Client: A tryptophan sits among the aliphatic side chains of the binding site on my target, a phage virion morphogenesis protein from Planctomycetaceae. What does a binder need in order to suit this surface?

The target sequence is: MPETITTSELREFLNGVVQRLAEPQASDILSKWNDDLASALGEGFLDSQSSGGIAWAPPKHPRPPGHNPGTRPLIDTGKLMQSVISNSSGHIETVTQDSTLLGTSVFYAAFHQYGTGTIPARPFIGISEDLQDSAAEKLRDHIMTVIDAI

The starting minibinder, 63 residues long, is: MSKEEFLKKLKEGMKEAADEWFKRLKDNNSIEEKDGVVAVKFRVPWSELEKMLKKVKEEVEKL

Predicted starting complex, target first:
């Protein structure tokens, strides 16, 4: 058994650590975090505010008969909210070993997110600082566990 | 140096690199708007971690 580590052995060792960090366990962490993000965005719809806690403009006109009569903007039939927070028409969700994506392809989503000349901006897509910190902390725990096991 | 001392120094260096890499993670989210999609994207820059760990290897090899 060699008492010293060769350059080739060290390279293989480091490649193994990096590969282990990118294994399916990381995608599980990101998947669970994406679920937390969906929940937070749903709360924003229900509370009528952005991820930064800034309230949206109220609806300008009463809703037509047969629609949701409430005063909450963006919750008319619930279609936009459901497209973001659940697997419904227009839902966008992707989780890989190195990324997450959560949102909507509903054609009018961008009009509300950013506003137009006649539609006020009501940002429903975003991420809070607490949720960003949560993802970083979970990934840190994973990485430190891998390093400690060496 | 003994194998045990080498591994200890390597782990210490790797943890320091990982901690530095962590401080950058919260800058790796964005809002994408493309082709009718509006979404939050979060990226984990594994390639940057690999670069940092390779630098640790180079420093430890000098010992």
């Amino acid at each position: 058994m060699p008492e010293t580590i060769t350059t080739s052995e060290l390279r293989e060792f480091l490649n193994g650590v990096v590969q282990r960090l990118a294994e399916p366990q990381a995608s599980d962490i990101l998947s669970k975090w994406n679920d937390d993000l969906a929940s937070a965005l749903g709360e924003g719809f229900l509370d009528s505010q952005s991820s930064g806690g800034i309230a949206w403009a109220p609806p300008k006109h009463p809703r037509p008969p047969g629609h949701n009569p409430g005063t909450r903007p963006l919750i008319d039939t619930g279609k936009l909210m459901q497209s973001v927070i659940s697997n419904s028409s227009g839902h966008i969700e992707t989780v890989t070993q190195d990324s997450t994506l959560l949102g909507t392809s509903v054609f009018y989503a961008a009009f509300h997110q950013y506003g137009t000349g006649t539609i006020p901006a009501r940002p429903f897509i975003g991420i809070s600082e607490d949720l960003q910190d949560s993802a970083a902390e979970k990934l840190r725990d994973h990485i430190m566990t891998v390093i400690d096991a060496i | 140096m003994s194998k045990e001392e080498f591994l200890k120094k390597l782990k210490e260096g790797m943890k320091e690199a990982a901690d530095e890499w962590f401080k950058r993670l919260k800058d790796n989210n964005s809002i994408e708007e493309k082709d009718g999609v509006v979404a939050v994207k979060f990226r984990v820059p594994w390639s940057e971690l690999e670069k940092m760990l390779k630098k640790v290897k180079e420093e430890v090899e000098k010992l």

Consultant: The binder's second strand pairs with a target strand beside that tryptophan, W33, while its two helices cover neighbouring hydrophobic surface. These structures are modelled, so every effect on binding is a prediction rather than a measurement. Each trial is compared with the working design, the best variant so far.

Client: What does K41R do, in the binder's second strand?

Consultant: Predicted affinity is higher, and R41 enters the working design. Both side chains lie against target L101, but arginine adds a hydrogen bond to target S99. That may help in this setting, though contacts also shift at binder L25 and V40.

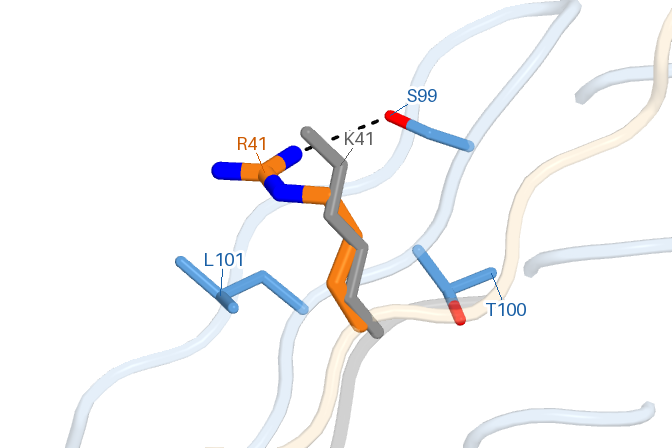
K41R beside target S99 and L101, with the old side chain gray, the new one orange and target residues blue. Throughout, dashed lines are the polar contacts of just the one model drawn; a bond that most other predictions lack is treated as absent in the text.

Client: And N29H, in the first strand?

Consultant: The modelled interaction is about as strong, so N29 stays. Histidine does much the same job as asparagine, touching target I127 and hydrogen bonding to Q132.

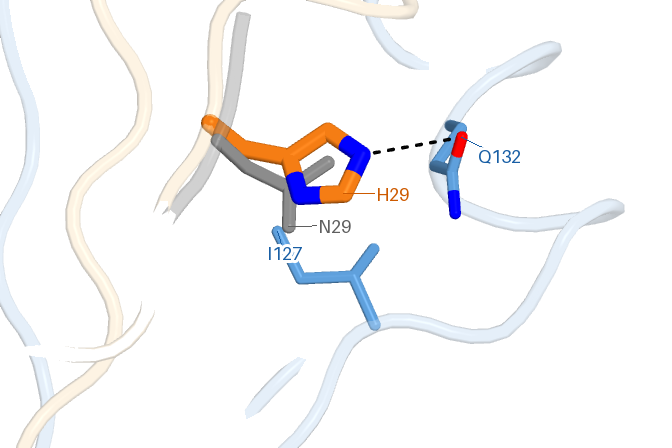
N29H with target I127 and Q132.

Client: What about I31Q, further along that strand?

Consultant: Predicted affinity is lower, and the substitution is dropped. Isoleucine rests against target I125, whereas glutamine hydrogen bonds to its backbone. The bond probably fails to repay the lost hydrophobic contact and the cost of taking an amide out of water.

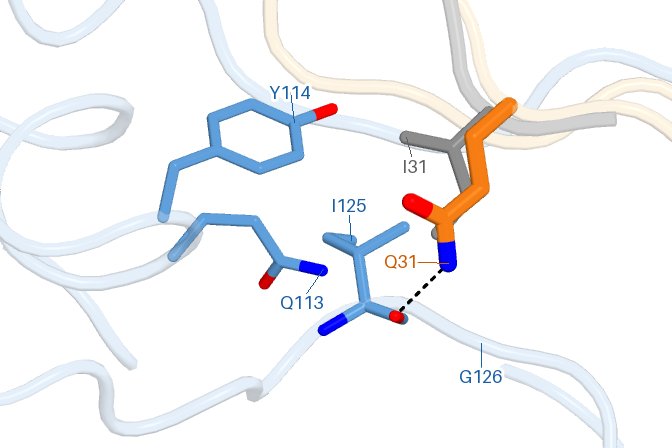
I31Q with target Y114, I125 and G126.

Client: How does the charge reversal K3E fare in the first helix?

Consultant: It leaves predicted affinity essentially unchanged, and K3 remains. The lysine touches target T4 and I5, forms a salt bridge with target E9 and pairs backbones with target E3. Glutamate holds no lasting contact, which suggests that this end of the interface contributes little.

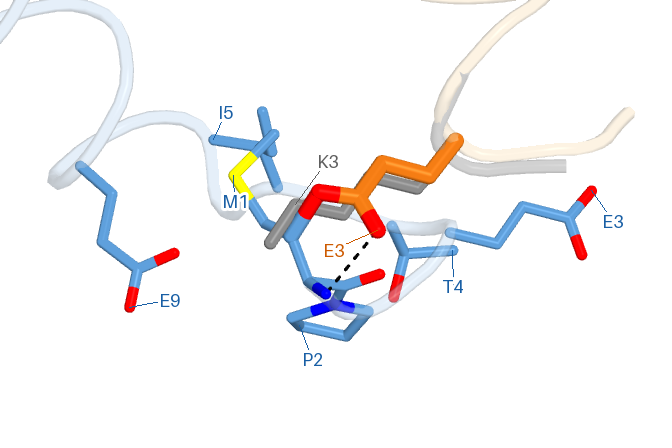
K3E with target E3, T4, I5 and E9.

Client: What happens with V40M, in the second strand?

Consultant: The modelled interaction holds steady, so valine stays. Methionine preserves the backbone pairing with target L102 and the contact with I127, while exchanging target I125 for L37 and G126. It looks like an even trade.

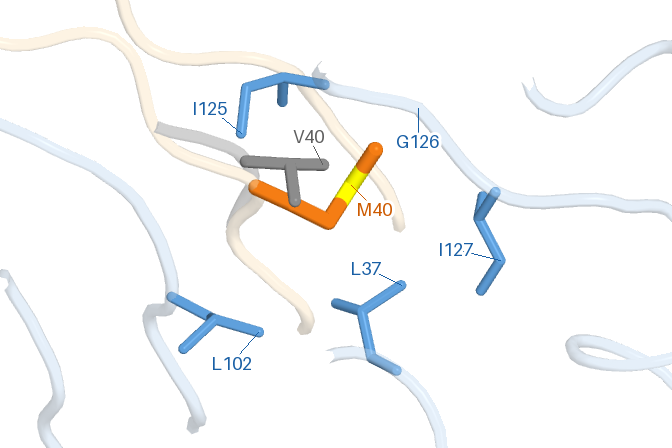
V40M with target L37, L102, I125 and I127.

Client: Back at binder position 29, what does N29F do?

Consultant: The modelled interaction gets stronger, and F29 joins R41 in the working design. Phenylalanine gives up the hydrogen bond to target Q132 but touches that residue and I127, and newly reaches target W33 and A135. A large nonpolar ring seems to fill this hydrophobic patch better than asparagine or histidine.

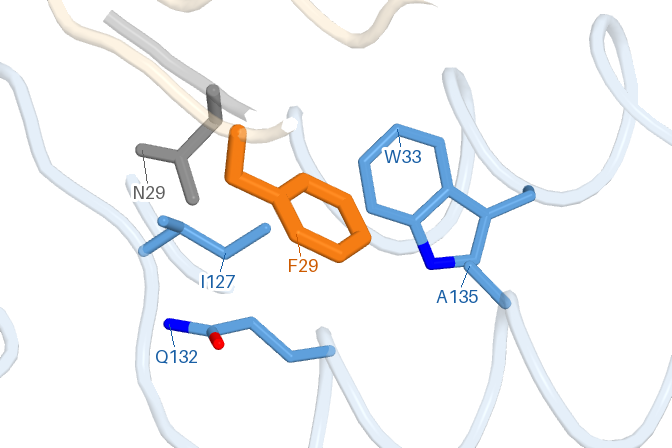
N29F with target W33, I127, Q132 and A135.

Client: And F42T, at the end of the second strand?

Consultant: Predicted affinity is much lower, so F42 is kept. Its ring sits among target L30, W33, A135 and L139. Threonine touches and hydrogen bonds to W33 and still pairs with the backbone of target T100, but loses the other contacts, including a backbone hydrogen bond to target S99. A small polar group is probably a poor occupant of this greasy pocket.

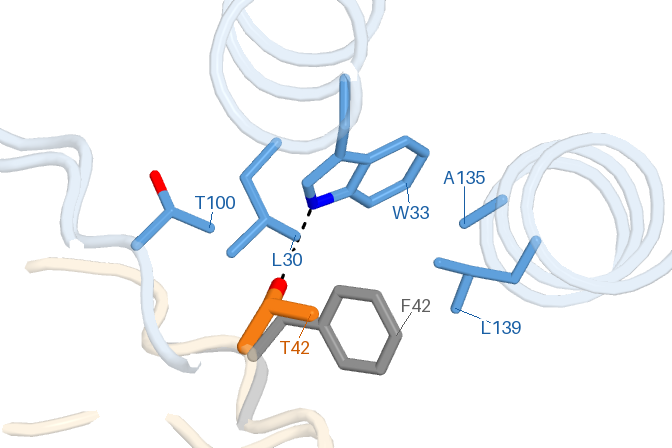
F42T with target L30, W33, A135 and L139.

Client: What comes of R41L, next door?

Consultant: There is no appreciable change in predicted affinity, and arginine stays. Leucine still lies against target L101 but cannot make the side-chain hydrogen bond to S99, so that bond appears dispensable here.

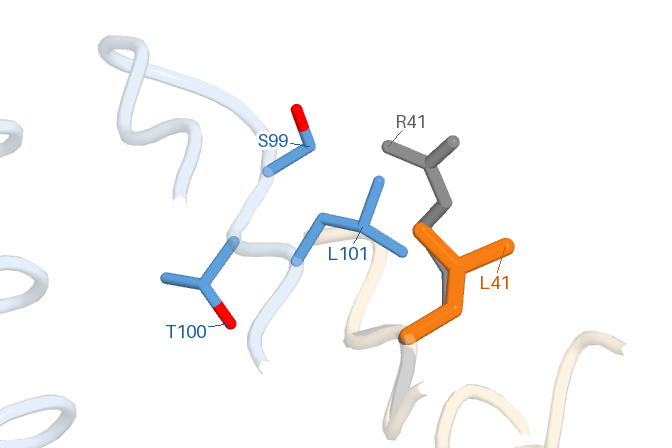
R41L with target S99, T100 and L101.

Client: How about L53D, in the second helix?

Consultant: The modelled interaction gets far weaker, and the working design keeps L53. Leucine only grazes target L14, V17 and L21. Aspartate touches target V18, while binder W46 loses its contact with target L21. The likely cost is a charge buried against hydrophobic surface, perhaps with a disturbed helix; leucine's sparse contacts alone do not explain it.

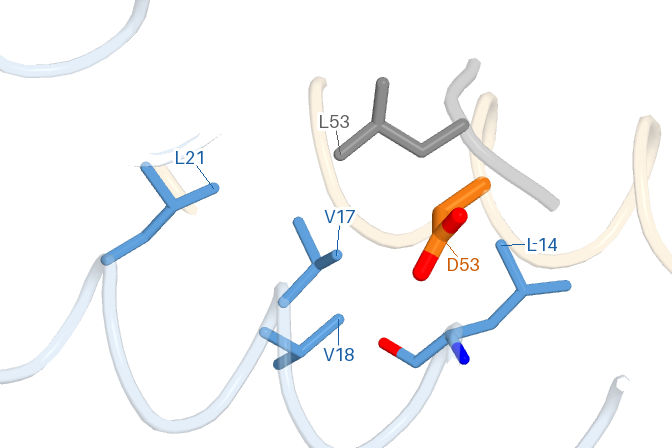
L53D with target L14, V17, V18 and L21.

Client: What does A39L do in the second strand?

Consultant: Predicted affinity stays level, so alanine remains. The larger side chain finds the same partner, target L101. Nearby, binder R41 loses its hydrogen bond to target S99.

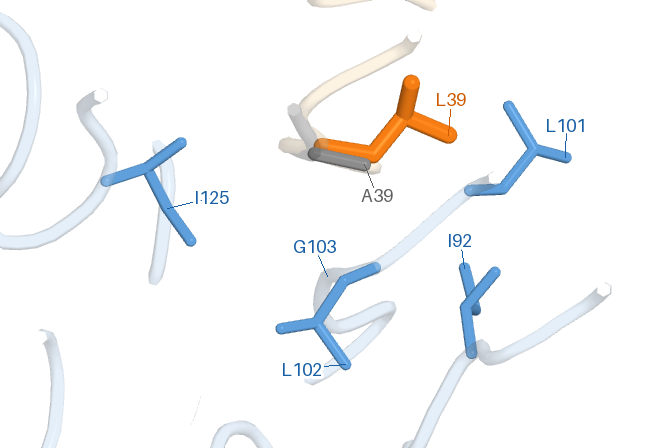
A39L with target I92, L101 and I125.

Client: And the more flexible A39M?

Consultant: Again the modelled strength is about the same, and A39 stays. Methionine also settles against target L101, so its reach and flexibility bring no evident benefit.

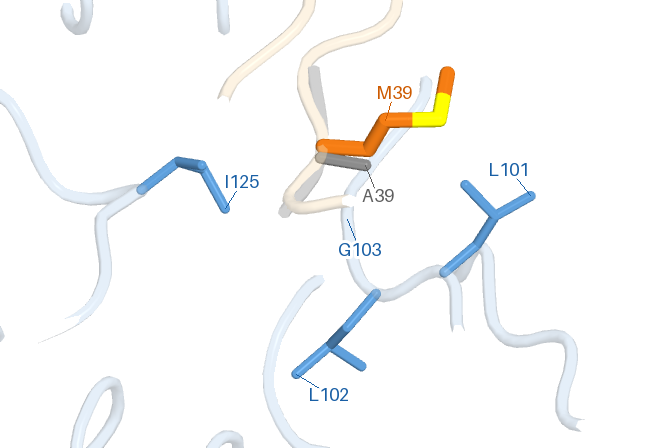
A39M with target L101, G103 and I125.

Client: What about F22I, in the first helix?

Consultant: This gives higher predicted affinity, and I22 is carried forward with F29 and R41. In the working design, phenylalanine meets target A136, E137 and R140. Isoleucine keeps A136 and R140 but contacts L139 in place of E137. The compact, branched side chain may fit the nonpolar face of this target helix more closely.

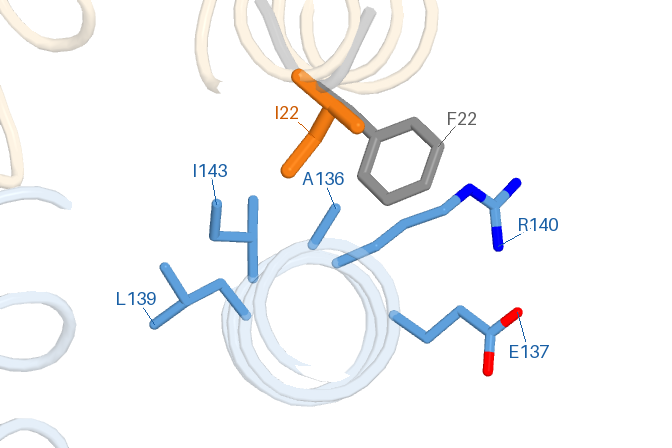
F22I with target A136, E137, L139 and R140.

Client: How does I31V fare in the first strand?

Consultant: The modelled interaction is neither stronger nor weaker, so I31 remains. Valine is a carbon smaller yet still touches target I125. Set beside glutamine, it suggests that nonpolar character matters more here than exact size.

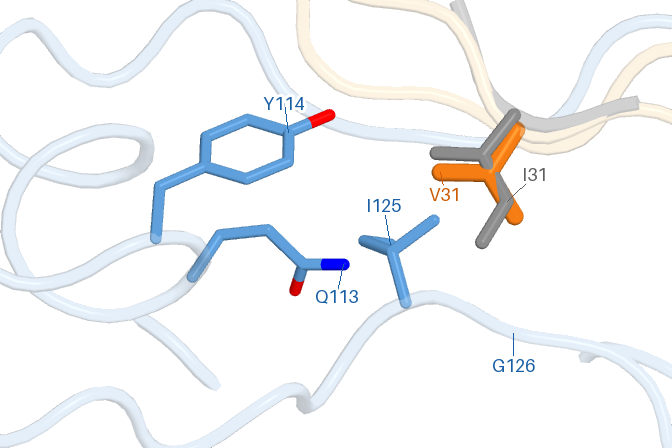
I31V with target Y114, I125 and G126.

Client: What happens with F6D, early in the first helix?

Consultant: Predicted affinity hardly moves, and F6 is retained. The ring contacts target I5 and L10; aspartate keeps I5 and hydrogen bonds to its backbone, while binder V60 picks up target L10. Those changes may compensate, or this edge may simply matter little.

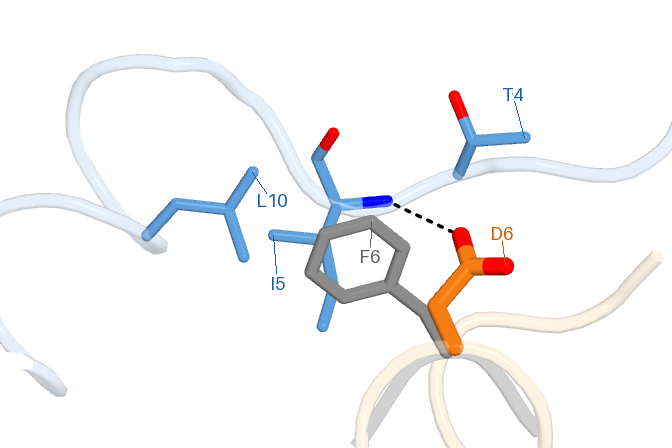
F6D with target T4, I5 and L10.

Client: And R41K, which restores the starting residue?

Consultant: Predicted affinity is about the same, and R41 stays. Lysine keeps target L101 and loses the hydrogen bond to S99. Arginine's earlier advantage therefore does not show in this background, and the contacts do not say why.

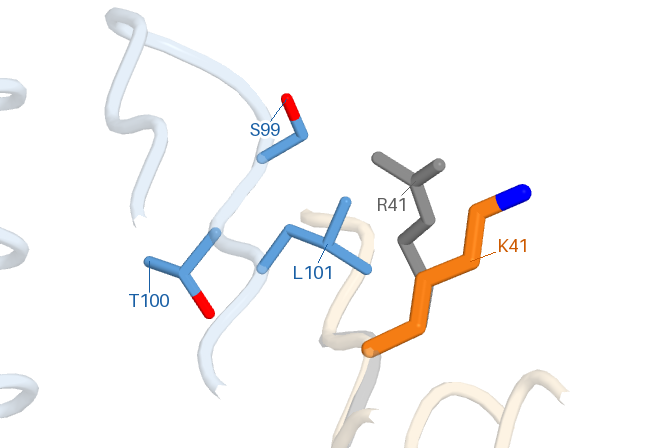
R41K with target S99, T100 and L101.

Client: What does removing a side chain with A39G do?

Consultant: It makes little difference to the modelled interaction, so alanine is kept. Glycine only brushes target L101 and its surroundings, where alanine makes a definite contact. With leucine and methionine also neutral, this side chain seems to contribute little.

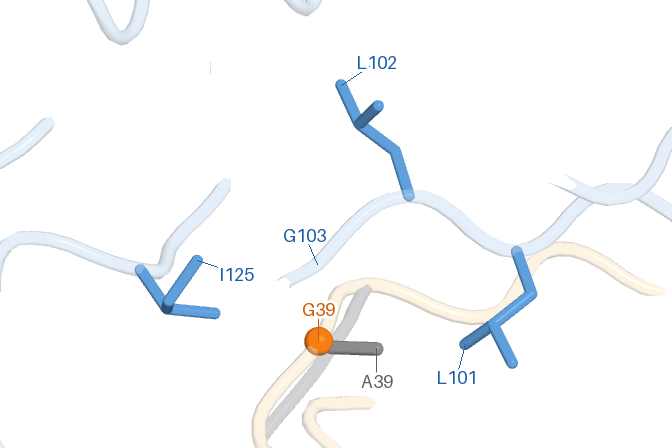
A39G with target L101, L102, G103 and I125.

Client: How about E33H, in the first strand?

Consultant: Predicted affinity is comparable, and E33 remains. Histidine keeps the contact with target Y114 and adds A110, a reminder that an extra contact need not strengthen a modelled interaction.

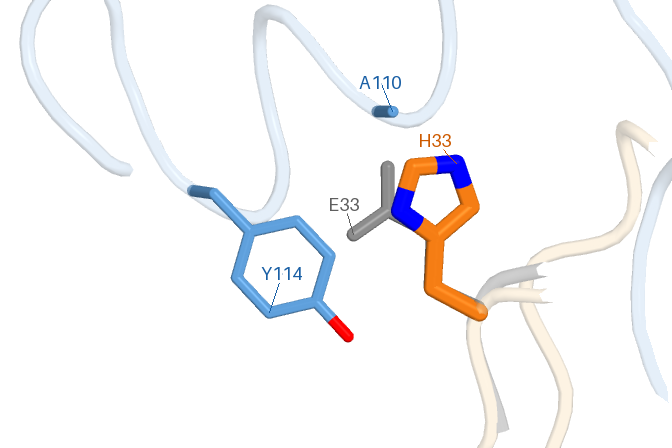
E33H with target A110 and Y114.

Client: And F42L, in the second strand?

Consultant: The modelled interaction keeps roughly its strength, and F42 stays. Leucine retains target W33 and the backbone hydrogen bonds to S99 and T100, but loses L30, A135 and L139. Threonine loses those same side-chain contacts, so its large penalty more plausibly reflects its polarity, its smaller size or the missing S99 bond.

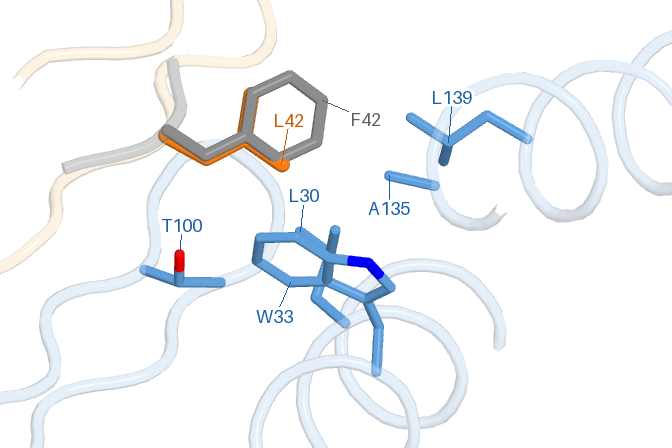
F42L with target L30, W33, T100 and L139.

Client: Which design ranks highest overall?

Consultant: The one carrying F22I, N29F and K41R. Its predicted affinity is much higher than the starting design's, and its interface is modelled with confidence.

Its sequence is: MSKEEFLKKLKEGMKEAADEWIKRLKDNFSIEEKDGVVAVRFRVPWSELEKMLKKVKEEVEKL

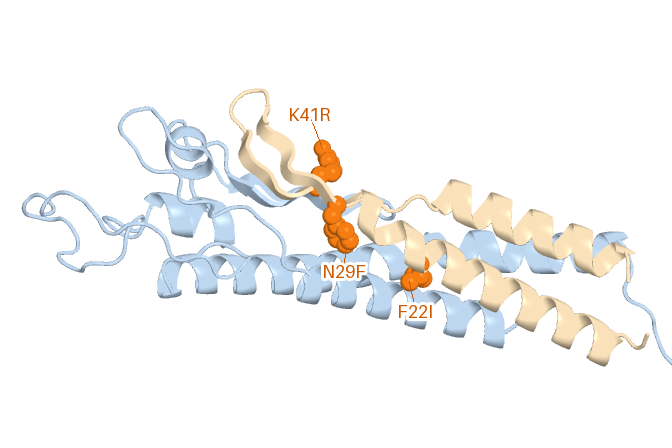
The final complex, with the target pale blue, the binder pale orange and the side chains changed by F22I, N29F and K41R as orange spheres.

Client: So what does this target want from a binder?

Consultant: The predictions favor hydrophobic side chains arranged around a paired strand, in which binder V38, V40 and F42 bond to the backbones of target T104, L102 and T100. Beside target W33, they favor phenylalanine at binder position 29 and phenylalanine or leucine at 42. Binder position 22 does better with isoleucine than phenylalanine against target A136 and L139, and binder position 31 takes isoleucine or valine against target I125. Binder W46 also makes broad contact, though no trial varies it.

Arginine is a reasonable choice at binder position 41, but its advantage depends on context, and binder positions 3, 6, 33, 39 and 40 tolerate the substitutions tried. What the predictions disfavor is polarity in the binder's hydrophobic face: glutamine at 31 and, above all, threonine at 42 or aspartate in place of L53.